The target was flagellar protein FlbD from unclassified Elusimicrobiota, possibly a single domain of it: MIELTRLNGGKFTLNAELIETLEAAANTTLVCLATNNRYNVKEPVDDIVAKVIEYRRRVNSERKTVNPIQGFERK

The starting binder was an antibody Fv: VH: EVQLVESGGGLIQPGGSLRLSCAASGLDIEYYAMHWVRQAPGKGLEWVSVLRPLGKTYYADSVKGRFTISRNNSKNTLYLQMNSLRAEDTAIYYCARDGSGYLESWGQGTLVTVSS VL: DIQMTQSPSSVSASVGDRVTITCRASQGIDNDLAWYQQKPGKAPQLLIYAANYLQSGVPPRFSGSGSGTDFTLTITSLQPEDFASYYCQQSVPGRPLTFGGGTKVEIK

Computed backbone of the complex, before any changes:
Amino acid sequence: MIELTRLNGGKFTLNAELIETLEAAANTTLVCLATNNRYNVKEPVDDIVAKVIEYRRRVNSERKTVNPIQGFERK
Amino acid sequence: EVQLVESGGGLIQPGGSLRLSCAASGLDIEYYAMHWVRQAPGKGLEWVSVLRPLGKTYYADSVKGRFTISRNNSKNTLYLQMNSLRAEDTAIYYCARDGSGYLESWGQGTLVTVSS
Amino acid sequence: DIQMTQSPSSVSASVGDRVTITCRASQGIDNDLAWYQQKPGKAPQLLIYAANYLQSGVPPRFSGSGSGTDFTLTITSLQPEDFASYYCQQSVPGRPLTFGGGTKVEIK
């Protein structure tokens, strides 16, 4: 799960594994899920991408704690 | 607990160079936009630079071409390389972390004095 | 760049007073505005984000209002620990940040 910010400033959490597309607008980002749900958020695209990368690193690290892969830790 | 600790400030002559460091703990700075903000003695806050998590950099017009922001992810440390220093660069320099445009965590600052 | 004009530059007030600080953006910024408090000799701390959301741990006597170009920070009952400088900051995502000139709140 990652935390994002609605246009009114309210925070919510989102399943990062469902994100299909991110579309930058002037001051906001449109997050489109594979479920066809859509969210306008305050975070720029690069912030959201970074949150997803960090999330996936934690998930993969837990799955591979017996045999850690150096490539995951470089990010 | 997020902690940011700046270092590398000091007294330098005009035209000189300094590199500031910001050592971070409690978060991996790789995944956050990281800023430098300065404050001249008795004056207000002035934004200096940002390093976006995917590597894009932006600078205030007053420092563009003279300052370079960078990081070392393995040391979890942000840097500001300051070249061609001028008297008007005299300030306390803060590093700060944002996640959505708001500076949620700040260091305590390091003083840079540029004087003849 | 978006210019932030903050007023007043200073205010003297007594404990218990209501203090109002204003901030004006040179162009519309929706609710992309933060307020910071800086106590003497300390780093700034985030008070309010998205114009009117209190950061965790901020006392409820602080409030923010406004949208578009005109914004207000209000302290409804000034306390001795509120003696500080206050800064607004536009936070339009993907743009360089800009700060207001600051307001120093002094206790009479």

Binder residues carry HC (heavy chain) or LC (light chain), numbered sequentially along each chain; unprefixed residues are the target's. All structures and binding effects were computed, and none was tested experimentally.

The site combined a helix with neighboring strands and loops. HC Y31, HC R52, HC P53 and HC L54 lay along the helix from D46 to R57, with HC R52 forming salt bridges to D46 and D47. The light chain met L7 through K11, N27 and K42. Each mutant was compared with the reference, the best design up to that point.

## Mutant 1: LC L97P

LC L97P left computed binding about the same, and the reference was retained. Neither residue at this CDR-L3 position made steady target contact. Elsewhere, HC R52 lost its packing against D46, at no evident cost.

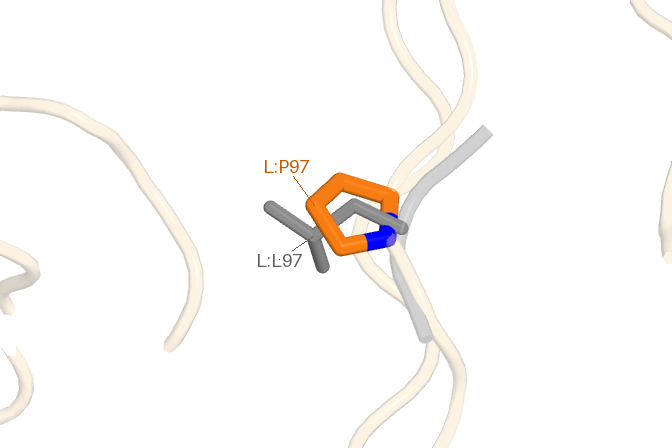
LC L97P is shown with no target residue close enough to draw; close-ups color old side chains gray, new ones orange and target residues blue. In every panel, a dashed line is a polar contact in that particular model; the text counts only contacts that most of the models share.

## Mutant 2: HC D98E, LC P93Q

HC D98E with LC P93Q gave a predicted gain and became the reference. In CDR-L3, proline had only rested against N27. Glutamine, with its flexible amide side chain, hydrogen-bonded to the backbone of N27 and K42 and lay against N27 and P44. In CDR-H3, HC E98 remained near the like-charged D47. The new hydrogen bonds offered a plausible explanation, but neither mutation was tested alone.

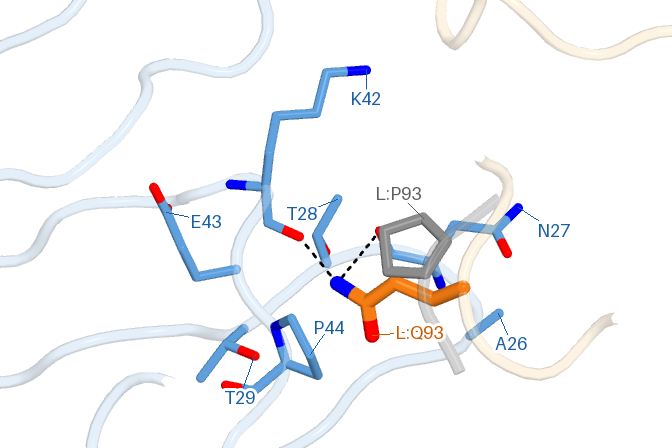
LC P93Q is shown beside target A26 to T29 and K42 to P44.

## Mutant 3: HC Y31T, LC Y49E

Computed binding went down with HC Y31T and LC Y49E, and both were discarded. The CDR-H1 tyrosine had covered A50, I53, E54 and R57 and hydrogen-bonded to R57; the small threonine reached only E54. In the framework, LC E49 replaced aromatic packing against K11 with a salt bridge and touched G9. Other contacts shifted, including lost hydrogen bonds from HC S100 to E43 and LC Y53 to G10. The new charge pair apparently could not offset the losses.

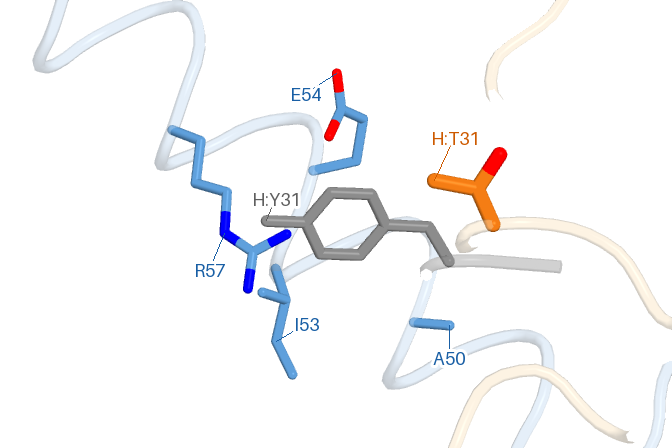
HC Y31T is shown against target A50, I53, E54 and R57.

## Mutant 4: HC Y31L, LC Y49M

The combination of HC Y31L and LC Y49M underperformed in silico and was dropped. Leucine, too, touched only E54, while methionine met G9 instead of K11. LC Y53 again lost its hydrogen bond to G10, although a few contacts formed elsewhere. Hydrophobicity alone seemed a poor substitute for the broad rings of this tyrosine pair.

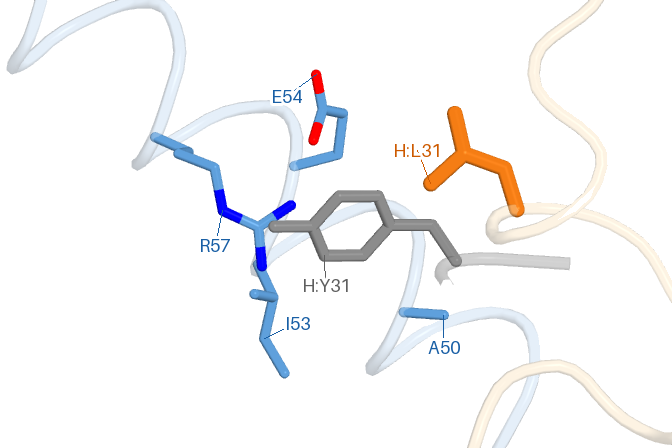
HC Y31L is shown with target A50, I53, E54 and R57.

## Mutant 5: HC G99E

HC G99E was computed to be favorable and joined the reference. The CDR-H3 glycine had made no steady contact, whereas glutamate reached K51 on the helix and formed a salt bridge. It also approached the like-charged E3, but the attraction presumably outweighed that repulsion. As a lone mutation, it could be credited with the gain.

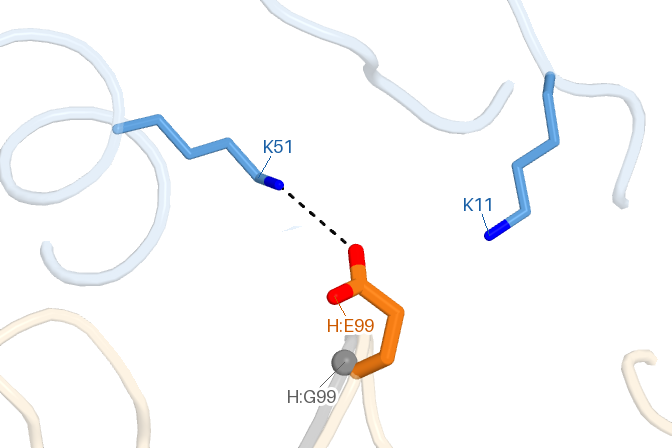
HC G99E is shown near target K11 and K51.

## Mutant 6: LC D30S, LC S91T

LC D30S and LC S91T produced no appreciable predicted change, so the reference stood. The CDR-L1 aspartate had merely grazed N27, and serine made no steady contact. LC position 91, in CDR-L3, lacked steady contact with either side chain.

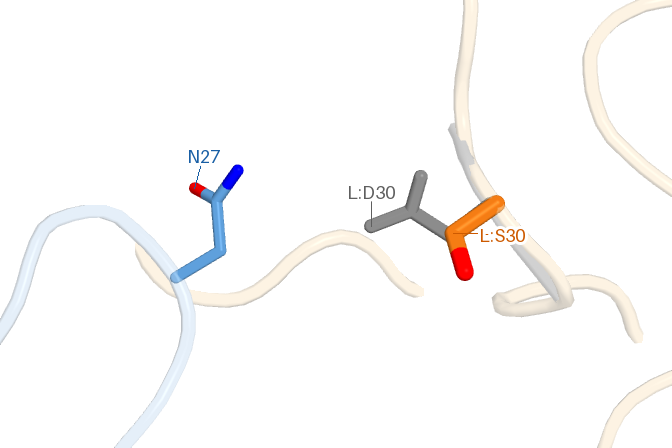
LC D30S is shown beside target N27.

## Mutant 7: HC Y31L, LC Y53D

HC Y31L with LC Y53D brought a large predicted loss and was rejected. The mutant could not be placed reliably on the target, so its contacts were unknown. In the reference, HC Y31 covered I53, E54 and R57, while LC Y53 in CDR-L2 lay across N8, G9 and G10 and hydrogen-bonded to the G10 backbone. Glycines leave backbone exposed for a ring to rest on, a role that a short, charged aspartate would probably fill poorly.

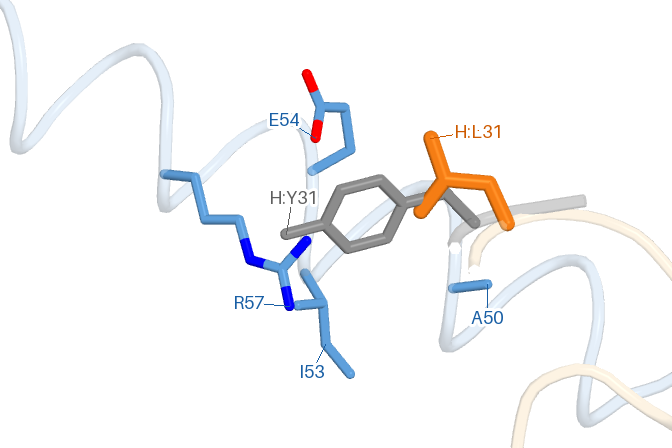
HC Y31L is shown alongside target A50, I53, E54 and R57.

## Mutant 8: LC L97P

On the current reference, LC L97P was computed to be unfavorable and was not kept. The position still made no steady contact, but CDR-H3 contacts changed. HC E99 and HC Y102 engaged K11, HC E99 neared the like-charged E43, and HC S100 lost its packing against E43. An indirect effect was possible, though the contacts did not clearly explain the difference from mutant 1.

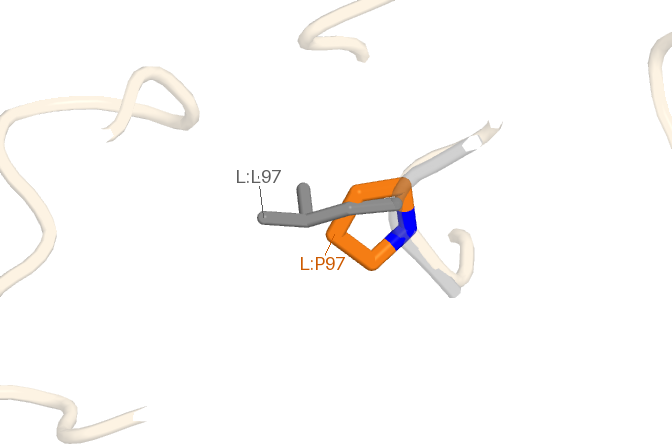
LC L97P is shown with no target residue within drawing range.

## Mutant 9: LC D30S, LC N52S, LC R95K

Computed binding held level with LC D30S, LC N52S and LC R95K, and none was adopted. Only the faint contact from LC D30 to N27 disappeared. The other two positions, in CDR-L2 and CDR-L3, had no steady target partner before or after.

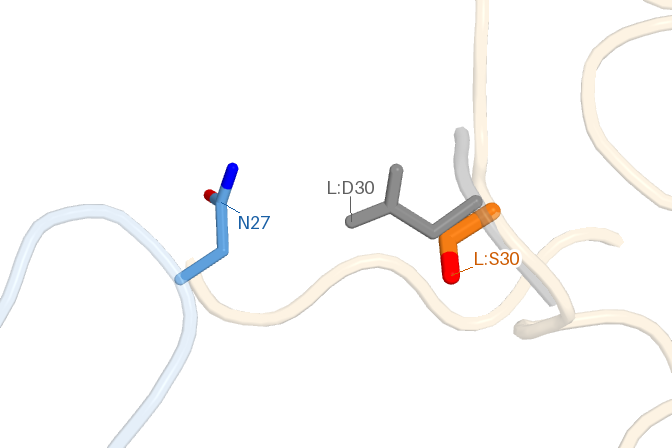
LC D30S is shown next to target N27.

## Mutant 10: HC Y31R, HC R52M

With HC Y31R and HC R52M, computed binding fell sharply, and the reference stayed. No dependable bound arrangement emerged. Neutral methionine could not reproduce the salt bridges from CDR-H2 to D46 and D47, and arginine replaced the ring that had covered I53, E54 and R57. Both changes concerned the helix, and their costs could not be separated.

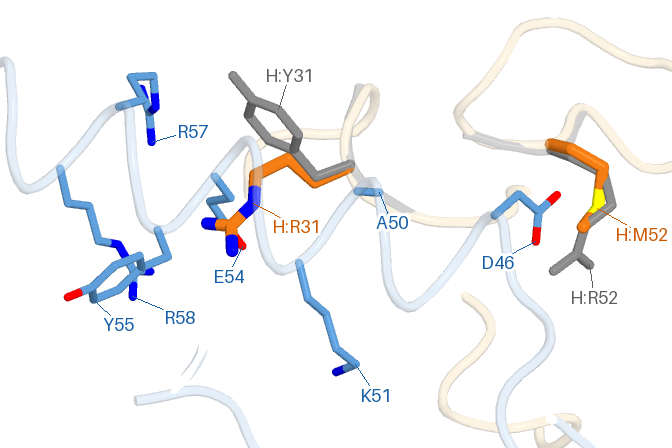
HC Y31R and HC R52M are laid onto the earlier design's pose, with target D46, A50, K51, E54, Y55, R57 and R58.

## Mutant 11: LC D30S

LC D30S alone was neutral in silico and was left out. Serine brushed K42 where aspartate had brushed N27, and LC Y53 lost its packing against N8. As in mutants 6 and 9, this peripheral acid appeared dispensable.

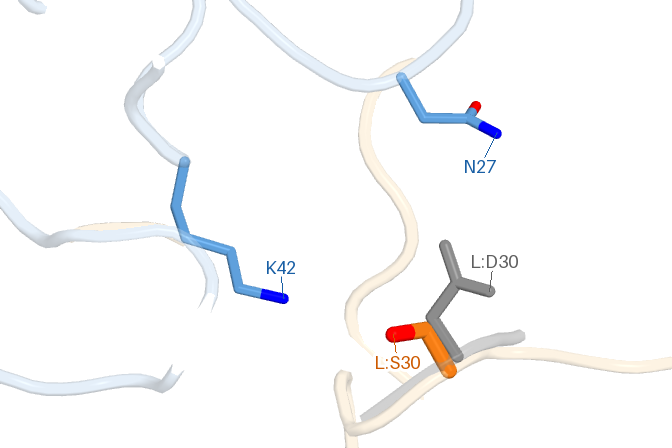
LC D30S is shown with target N27 and K42.

## Mutant 12: LC S91T

LC S91T by itself gave neither a clear predicted gain nor a loss, leaving the reference unchanged. The extra methyl group found no target contact. HC E99 came near the like-charged E43 without an evident penalty.

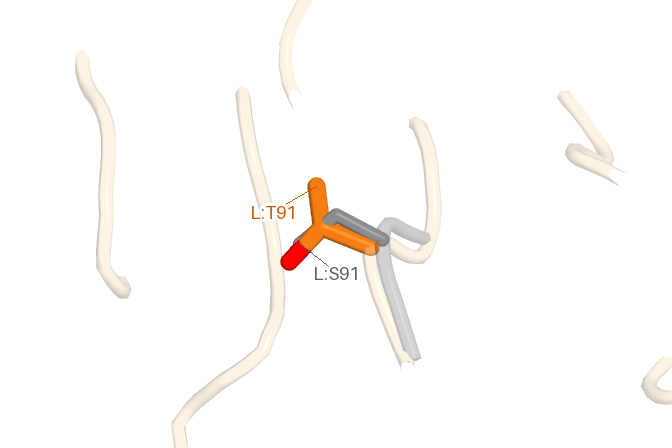
LC S91T is shown with no target residue near enough to draw.

## Mutant 13: HC R52T, HC E99V, LC Y49R

HC R52T, HC E99V and LC Y49R together underperformed badly in silico and were discarded. The model offered no trustworthy placement. The heavy-chain mutations removed the charges that had paired with D46, D47 and K51, while LC R49 introduced a positive charge where tyrosine had lain against K11. Any of these could have contributed.

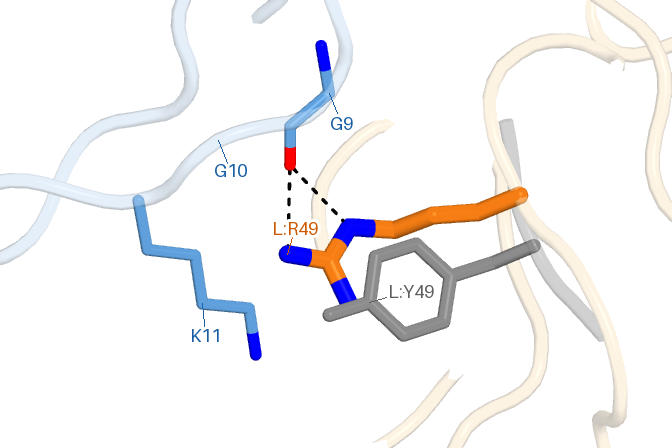
LC Y49R is shown beside target G9, G10 and K11.

## Mutant 14: HC P53Y

A large predicted loss followed HC P53Y, which was rejected. The compact CDR-H2 proline had fitted against D46 and A50, whereas the mutant's position on the target was uncertain. Tyrosine may have been too bulky for this spot, or the loop may have needed proline's constrained backbone.

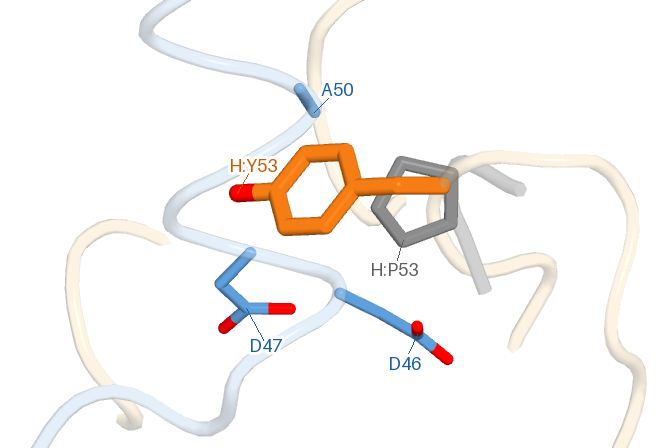
HC P53Y is shown against target D46, D47 and A50.

## Mutant 15: HC Y31F, HC R52S, LC Y53F

The set of HC Y31F, HC R52S and LC Y53F was computed to be strongly unfavorable and was dropped. HC F31 preserved the contacts with I53, E54 and R57. HC S52 hardly reached D46 and formed no salt bridges, although HC K56 now paired with D46. LC F53 stayed against G9 and G10 but lost N8 and, lacking a hydroxyl, the G10 hydrogen bond. Retaining the rings was thus insufficient here, which suggested that the lost polar contacts mattered.

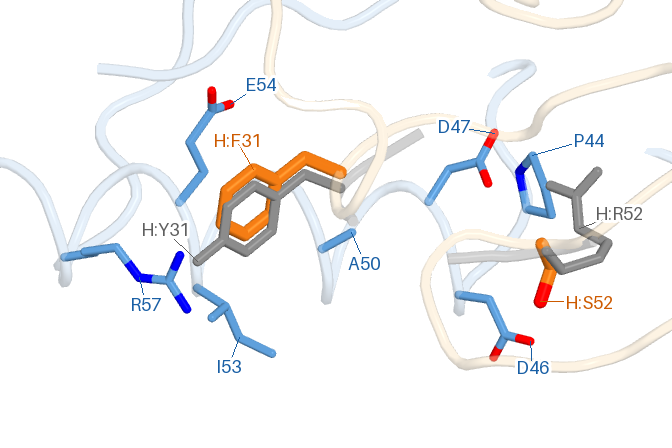
HC Y31F and HC R52S are shown with target P44, D46, D47, A50, I53, E54 and R57.

## Mutant 16: HC G101I, LC S91T, LC L97P

Computed binding went up with HC G101I, LC S91T and LC L97P, and all three entered the reference. Where the CDR-H3 glycine had made no steady contact, isoleucine lay against K42, whose long hydrocarbon stem can suit a nonpolar neighbor. LC T91 and LC P97 made no steady contact. HC D28 no longer sat near the like-charged E54, and HC R52 lost its bridge to D47. Neither light-chain mutation had helped alone, but HC G101I was never isolated, so the gain belonged to the combination.

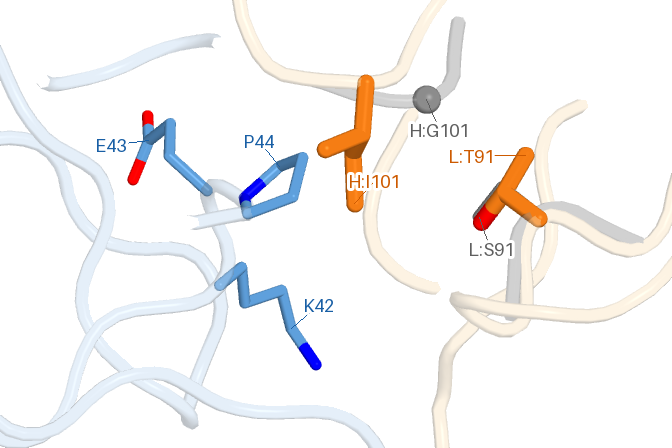
HC G101I and LC S91T are shown with target K42, E43 and P44.

## Mutant 17: HC I101L, LC A50E

HC I101L with LC A50E outperformed the reference in silico and replaced it. Leucine rested against P44 instead of K42. In CDR-L2, alanine had only skimmed N8 and G9; glutamate lay against G9 and K42 and formed a salt bridge with K42. Hydrogen bonds also appeared from HC Y102 to K11 and LC Y53 to the N8 backbone, and LC V92 met N27. The pair plausibly worked by giving lysine an acidic partner and proline a nonpolar one.

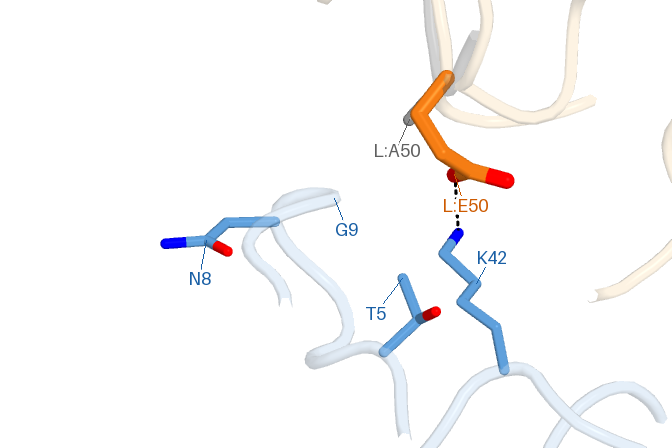
LC A50E is shown with target T5, N8, G9 and K42.

## What the predictions favored

Mutant 17 was the best design overall, with a confidently modeled interface and a large predicted gain over the start: VH: EVQLVESGGGLIQPGGSLRLSCAASGLDIEYYAMHWVRQAPGKGLEWVSVLRPLGKTYYADSVKGRFTISRNNSKNTLYLQMNSLRAEDTAIYYCAREESLYLESWGQGTLVTVSS VL: DIQMTQSPSSVSASVGDRVTITCRASQGIDNDLAWYQQKPGKAPQLLIYEANYLQSGVPPRFSGSGSGTDFTLTITSLQPEDFASYYCQQTVQGRPPTFGGGTKVEIK

It carried HC D98E, HC G99E, HC G101L, LC A50E, LC S91T, LC P93Q and LC L97P.

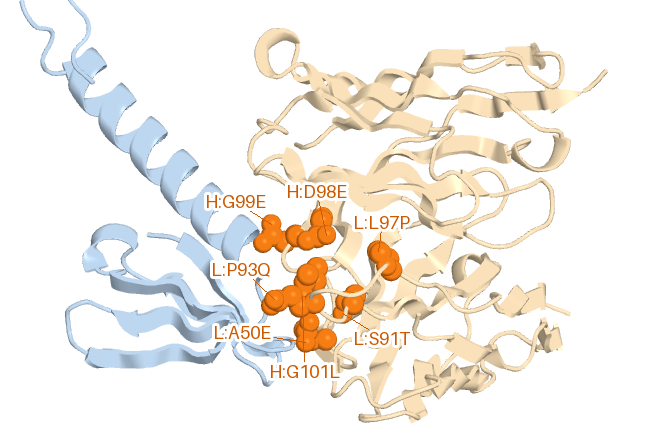
The whole final complex is shown with the target pale blue, the binder pale orange and side chains that differ from the start as orange spheres.

Along the helix, the predictions favored an aromatic ring at HC 31 over I53, E54 and R57, arginine at HC 52 facing D46, compact proline at HC 53, and glutamate at HC 99 reaching K51. Around the strands and loops, they favored tyrosines at LC 49 against K11 and LC 53 across N8 to G10. The best models also had glutamine at LC 93 bonding to backbone, glutamate at LC 50 joining LC D32 at K42, and a nonpolar side chain at HC 101 near K42 or P44.

The predictions argued against bulk at HC 53, and against replacing HC R52 or the interface tyrosines, though those replacements were only tested in combinations. Conservative changes at the periphery did little. The modeled gains came with new contacts from positions that had made few or none, while the existing anchors were left in place.